Designing a minibinder for a haloacid dehalogenase

How can a small protein grip a surface where acidic and amide side chains lie among nonpolar ones? Covering a polar group strips away its water, so each contact carries a cost as well as a possible gain. The surface here belongs to a haloacid dehalogenase from Bacillaceae, and the binder is a helical protein of 65 residues. All structures and outcomes below are computed, not measured.

Target sequence: MNAKAFVFDAYGTLFDVHTVMDKLNDLFPDKGEAISQQWRSRQVHYFFIRQLIDGYQPFDDITRWALVDALKINKVNYSFDQIEAIMEAYSHLKPYDEVNHVLTDLNRNQNELVIFSNGTMEMLEPLLENNSMEGEIGLLSADQIQVYKPDPRAYQFASDQIGLEPEDVLFMSSNPWDITGAKSFGFQTAWINRGKSIWPEIGLEPDHEFEDLSGILKWK

Starting binder: DRRLARAYRRLMSPEHMSLIFRLEQIYRRAKRNGDMPPEMLEAFRELIDAIEEYFAELARARRRQ

Backbone model:
Amino acid sequence: MNAKAFVFDAYGTLFDVHTVMDKLNDLFPDKGEAISQQWRSRQVHYFFIRQLIDGYQPFDDITRWALVDALKINKVNYSFDQIEAIMEAYSHLKPYDEVNHVLTDLNRNQNELVIFSNGTMEMLEPLLENNSMEGEIGLLSADQIQVYKPDPRAYQFASDQIGLEPEDVLFMSSNPWDITGAKSFGFQTAWINRGKSIWPEIGLEPDHEFEDLSGILKWK
Amino acid sequence: DRRLARAYRRLMSPEHMSLIFRLEQIYRRAKRNGDMPPEMLEAFRELIDAIEEYFAELARARRRQ
């Protein structure tokens, strides 16, 4: 049971996208959940495509394109100012309830904590600042090398920057595609199954599964 | 300025990125542990920022060649 570094995905793992749904419901009553689901699904699908065609575009552009399409699909009237207000809400996502406690406990034990995200530094730095987390956890972005997870080059970059062999890293994500990538690369993996979903029939099962990040406190 | 900062971060060498990342981790640990006097911690923060700015300028200078 050895991990020298704890590496966390950001969106959906540390940060709760529910804040975005509140903003969407303010602007488009009763549509926030539907828009949010389409937005996230398209966001992921679009960066998979961009990675596969070797046509990198940064996550803020991908996120904006996915938002516009989600709004069109849900047939709502929208303005440029509303798009920008919703995009701004992405810098104000709140962490999940257990996150601060878990990070405090891990830091008390002198563990190395790092976020590794597909988001750009320009998206992530304000997010950490707005939640007073910039002093609690390090930050790495796949955008620094213009690659998207789950490409193995992304995980190689994270491993190289941290300076540890993959087997010394516990990687945590709520996203099955990210766990699949991390497991394939050779990180130890913990799937944070917040939605109580099934593991997809894709193999590469995570080494551990927890309903939230509190579970890793018993593992270390 | 934001566009410029974004471009230079992506052009910084992996070795320069690694140094900044390691210095940030050292800074964060020192701040949390309370092992460093506040004035020294502030000086360390300023040093890290200066090094990052220097690396950004090196990346900018390479672009102009």

Every substitution is in the binder. Each round is made on, and compared with, the running best, which is initially the starting design.

Round 1. Problem: R10→P replaces a loop arginine that forms a salt bridge with target D143 and rests against Q146. Does predicted binding go up, go down or stay flat? Solution: Up. P10 has no steady target contact, but the pose shifts. Binder R9 trades target E125 for D143 and gains a backbone hydrogen bond to Q146, while binder R6 pairs with target D61. Hydrogen bonds from binder P14 and R32 are lost. Proline may restrain the loop in a shape that suits this arrangement. This variant becomes the running best.

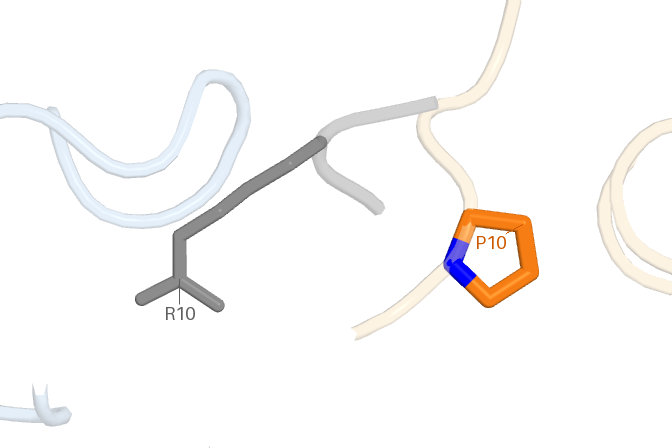
R10→P, with the old binder laid onto the new pose and no target residue near enough to draw; close-ups show old side chains in gray, new ones in orange and target residues in blue. Here and below, any dashes link polar atoms that lie close in one sampled model; the discussion ignores those that don't recur across predictions.

Round 2. Problem: F21→N, R29→K and R32→V all alter helix 2. F21 packs against target V114, L140, Q161 and I162, R29 has no steady partner, and R32 touches target N107 and pairs with E136. Is the variant predicted to bind better? Solution: No, far worse, and no reliable pose emerges. Putting a small amide in place of a ring on a largely nonpolar patch is a likely cause, though the three effects cannot be separated.

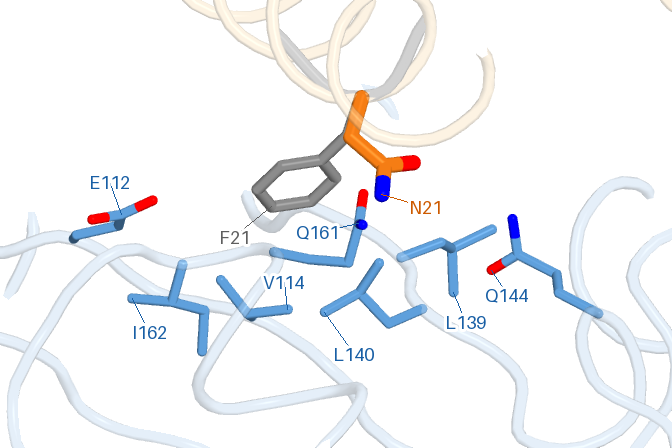
F21→N laid onto the earlier pose, near target E112, V114, L140, Q161 and I162.

Round 3. Problem: M17→H replaces a helix 2 methionine nestled against target Q144, I145 and F157. Is the modelled binder better, worse or equivalent? Solution: Far worse. The pose is different, and H17 only grazes target M121 and Q144. A rigid, polar ring probably cannot fill this spot as a flexible, nonpolar chain does.

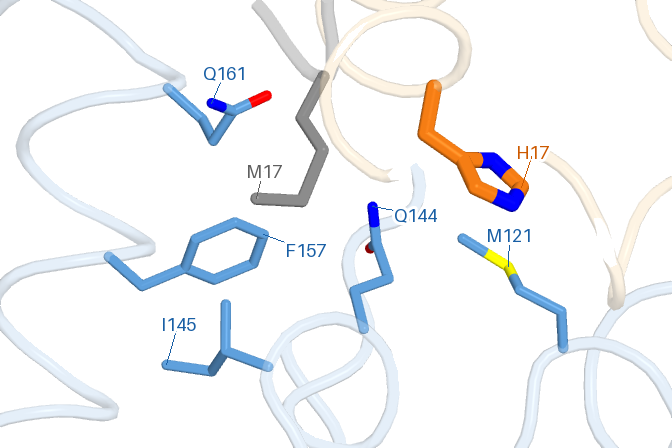
M17→H with target M121, Q144, I145, F157 and Q161.

Round 4. Problem: F44→L changes a helix 3 residue with no steady target contact. In which direction, if any, does predicted binding move? Solution: It hardly moves. L44 also stays off the target. Binder Q25 loses its hydrogen bond to target E112, which suggests that this bond is dispensable. The running best is unchanged.

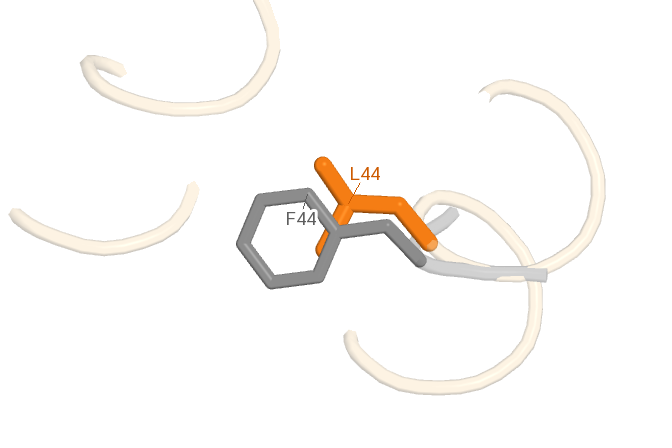
F44→L, with no target residue near enough to draw.

Round 5. Problem: R3→E, M17→Q and S18→A come together. R3, in helix 1, lies against target W65 and makes a backbone hydrogen bond with Q57. M17 packs on target Q144, I145 and F157, and S18 makes a backbone hydrogen bond with Q161. Might poorer binding be expected? Solution: Yes, far poorer. E3 has no steady contact, Q17 hydrogen-bonds to target Q144, and A18 keeps its backbone bond. The pose shifts, undoing the bonds that binder R6 and R9 gained in round 1. A polar residue at 17 is again suspect, although it is not isolated here.

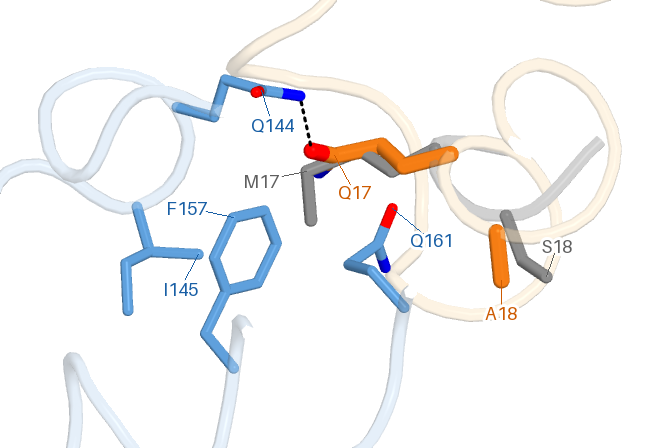
M17→Q and S18→A with target Q144, I145, F157 and Q161.

Round 6. Problem: A7→K, P10→R and R63→A alter helix 1, the loop and helix 3. A7 brushes target Q146, while P10 and R63 have no steady partners. Does the model predict better binding? Solution: No, worse. R10 regains target D143 and K7 grazes E122, but the pose shifts. Binder R6 trades target D61 for E125, and binder R9 loses its bonds to D143 and Q146. This resembles round 1 in reverse and is consistent with proline organizing the loop, though the other substitutions may contribute.

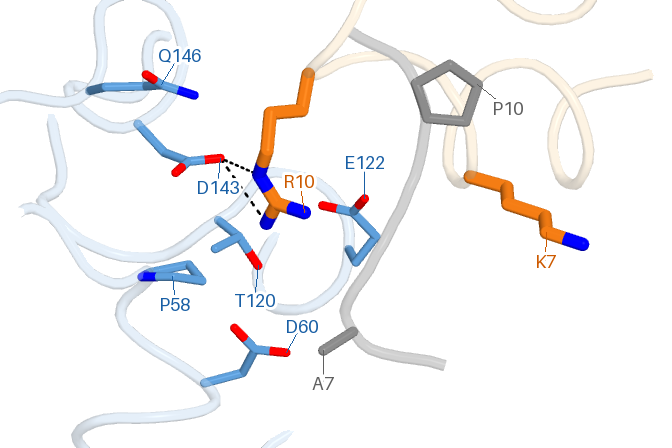
P10→R and A7→K, with the old binder laid onto the new pose, near target E122, D143 and Q146.

Round 7. Problem: Y8→E replaces a helix 1 tyrosine that only skims target Q146. Do the predictions make it a better, worse or equivalent binder? Solution: Equivalent. E8 has no steady contact, so the ring was probably adding little. The substitution is not kept.

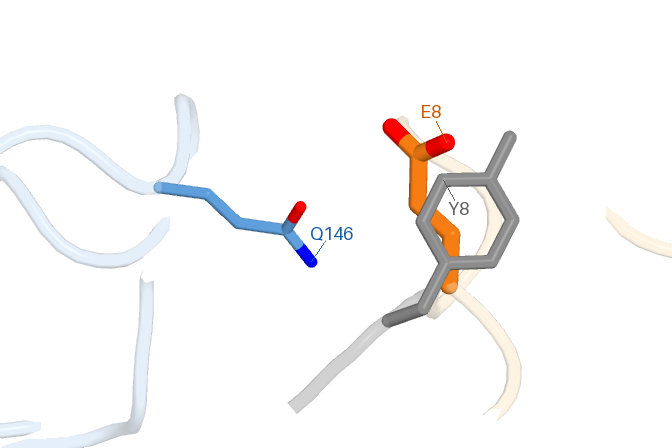
Y8→E with target Q146.

Round 8. Problem: L4→N alters helix 1, and P14→E and R29→Q alter helix 2. L4 lightly touches target R50 and Q57, P14 lightly touches Q161, and R29 has no steady partner. Which way, if at all, does predicted binding change? Solution: Sharply downward, with no trustworthy pose. Such faint original contacts do not explain the loss, and no single substitution can be blamed.

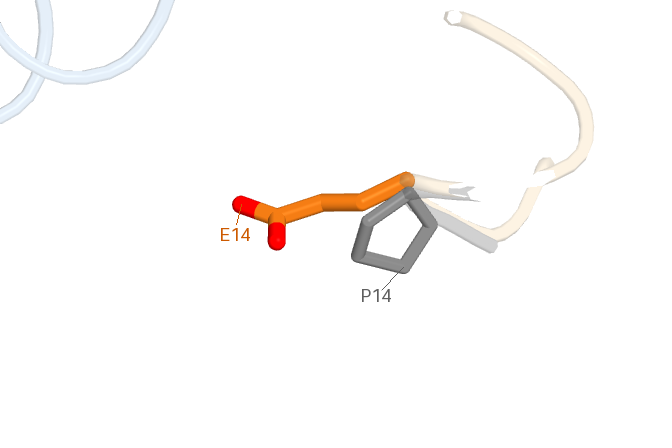
P14→E laid onto the earlier pose, with no target residue near enough to draw.

Round 9. Problem: R32→Y replaces the helix 2 arginine that rests on target N107 and forms a salt bridge with E136. Should we expect weaker binding? Solution: Yes, the prediction is worse. Y32 packs against target N107, G135 and E136 but cannot form a salt bridge. Its particular fit may be too poor to make up for that loss.

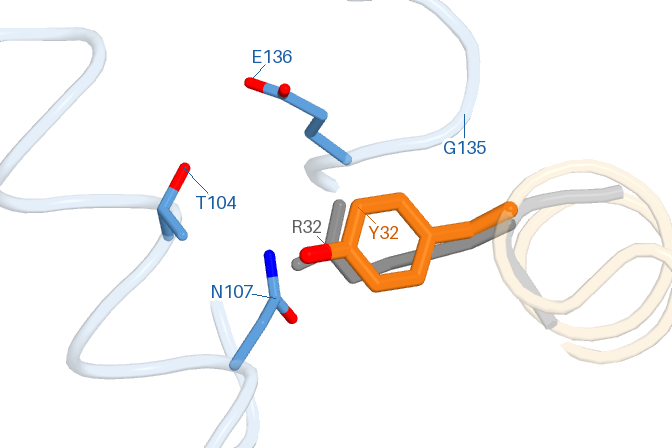
R32→Y with target T104, N107, G135 and E136.

Round 10. Problem: R32→W replaces the same arginine, with its contacts to target N107 and E136. Is predicted binding up, down or flat? Solution: Flat. W32 lies against target T104, N107 and E136. A positive charge is therefore not required here, and the larger ring may compensate where tyrosine does not. The running best retains R32.

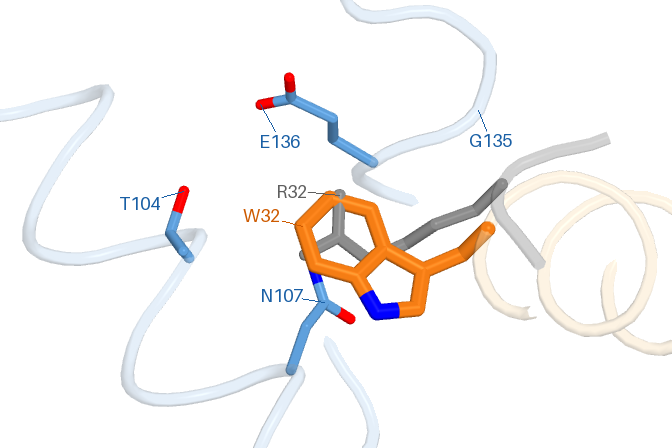
R32→W with target T104, N107, G135 and E136.

Round 11. Problem: R3→F replaces the arginine that touches target W65 and makes a backbone hydrogen bond with Q57. Is the binder expected to hold the target better? Solution: No, about the same. F3 has no steady contact, and binder R6 loses its salt bridge with target D61. These helix 1 contacts appear to count for little on their own. R3 stays.

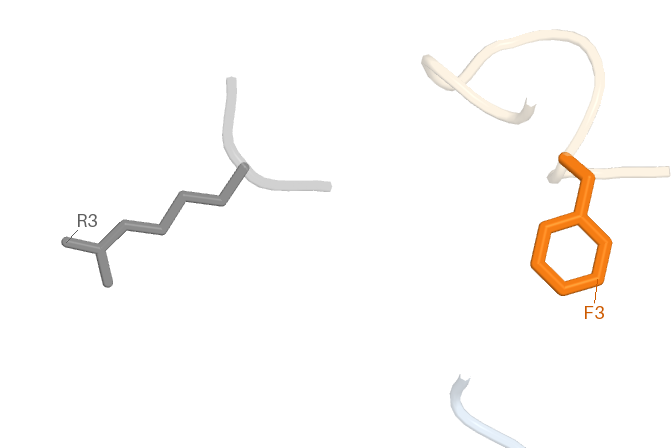
R3→F, with the old binder laid onto the new pose and no target residue near enough to draw.

Round 12. Problem: K31→A shortens a helix 2 lysine that forms a salt bridge with target E134. Is the predicted result a better, worse or equivalent binder? Solution: A worse binder. A31 makes no steady contact. The likely cost is losing the charge pair with nothing to replace it.

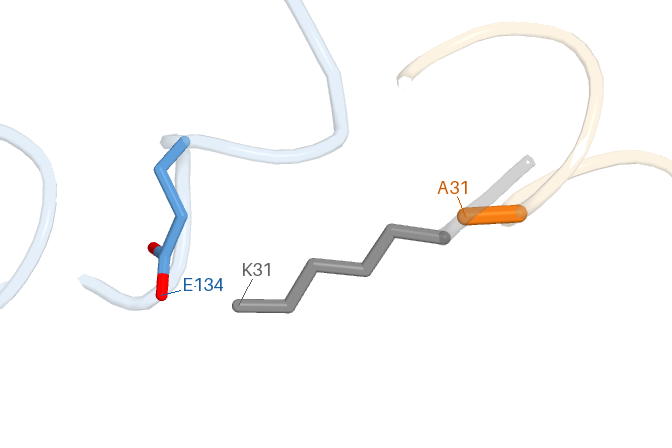
K31→A with target E134.

Round 13. Problem: A7→V enlarges the helix 1 alanine that brushes target Q146. Is there a direction to the predicted change in binding? Solution: No appreciable one. V7 packs on target Q57, and its backbone hydrogen-bonds to that of Y56. Binder R6 exchanges target D61 for D54 and settles against G55 and Y56. Helix 1 seems to have alternative contacts of similar worth. The running best keeps A7.

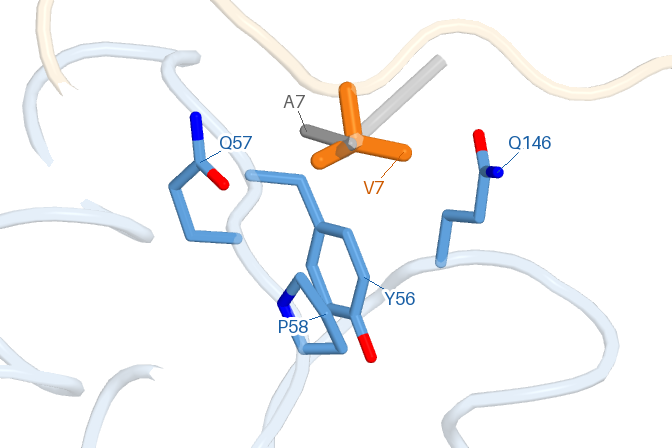
A7→V with target Y56, Q57, P58 and Q146.

Round 14. Problem: L4→H, R6→N and L11→Y alter helix 1 and the loop. L4 skims target R50 and Q57, R6 packs on P58 and pairs with D61, and L11 packs on I145 and Q146. Might this variant be expected to bind more poorly? Solution: Yes, poorer binding is predicted. H4 and Y11 have no steady contacts, while N6 touches target M121 and hydrogen-bonds to E125. In the shifted pose, binder R9 loses its bonds to target D143 and Q146, and binder M17 leaves Q144. Disturbed loop packing could be responsible, but the substitutions are not tested separately.

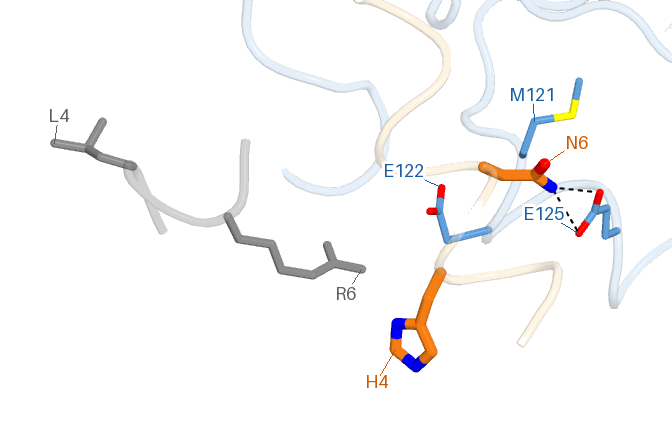
R6→N and L4→H, with the old binder laid onto the new pose, near target M121, E122 and E125.

Round 15. Problem: P14→N replaces the helix 2 proline that lightly touches target Q161. Does computed binding rise, fall or stay flat? Solution: It stays flat. N14 makes the same faint contact, so proline seems unnecessary here, and its removal alone is unlikely to explain round 8. The substitution is not carried forward.

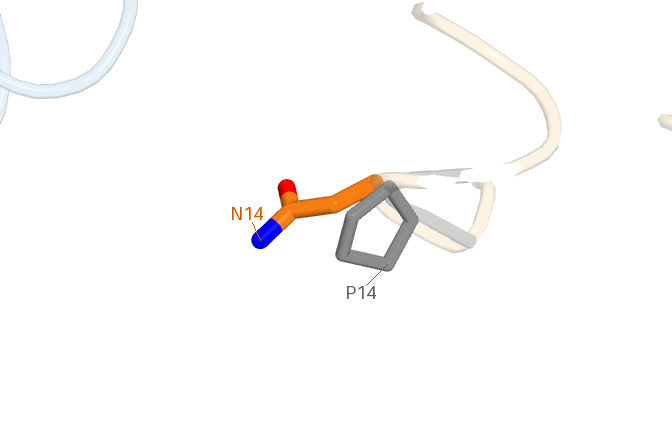
P14→N, with no target residue near enough to draw.

Round 16. Problem: R63→L changes a helix 3 residue with no steady target partner. Is binding predicted to improve? Solution: No, it is about the same. L63 also stays clear of the target, which probably explains the indifference. The running best stands.

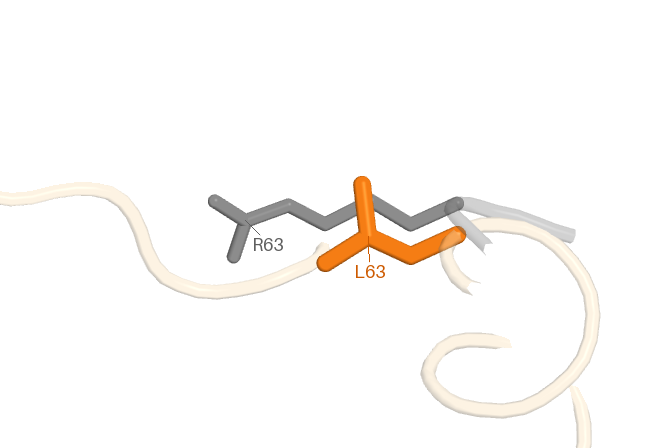
R63→L, with no target residue near enough to draw.

Round 17. Problem: E24→K and Y27→W alter helix 2, and R45→K alters helix 3. None of the old residues has a steady target contact. Is the modelled binder better, worse or equivalent? Solution: Better. K24 forms a salt bridge with target E125, W27 packs on E134, and K45 remains off the target. Binder K31 loses its bridge to target E134 but, unlike in round 12, new contacts accompany that loss. Charge reversal beside an acid and a broader ring are both plausible contributors, though neither is isolated. All three substitutions enter the running best.

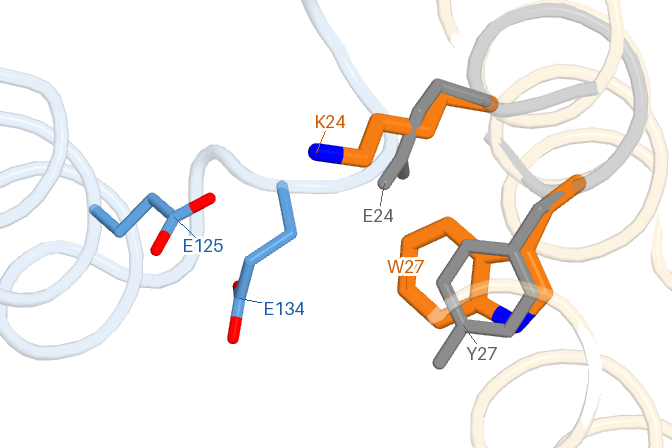
E24→K and Y27→W with target E125 and E134.

The best design overall carries R10→P, E24→K, Y27→W and R45→K. It is predicted to bind far better than the starting design, and its interface is modelled with confidence.

Final binder: DRRLARAYRPLMSPEHMSLIFRLKQIWRRAKRNGDMPPEMLEAFKELIDAIEEYFAELARARRRQ

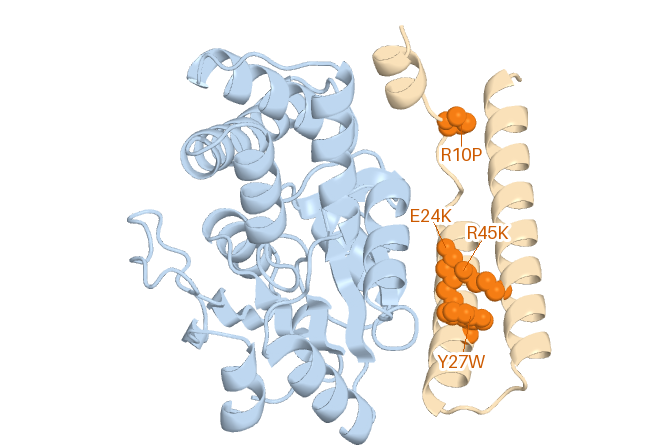
The final complex, with the target in pale blue, the binder in pale orange and side chains that differ from the start as orange spheres.

What does this target want from a binder? The predictions favor nonpolar packing from helix 2, with M17 against target Q144, I145 and F157, and F21 against target V114, L140 and Q161. The evidence is most direct for position 17, since F21 is replaced only alongside other residues. In the binder's loop, they favor proline at 10, with R9 reaching target D143 and L11 resting on target I145 and Q146.

Around this core, the favored design meets target acids with positive side chains: K24 pairs with target E125, and R6 with target D60 and D61. Binder W27 covers target E134, while binder R28 and K31 lie along the target loop around G135. Binder position 32 accepts arginine or tryptophan, and the single substitutions tried at 3, 7, 8, 14, 44 and 63 make little difference.

The predictions argue against polar residues at binder position 17 and, less certainly, at 21. They also disfavor arginine at 10, tyrosine at 32, and trimming K31 to alanine with no new contact to compensate.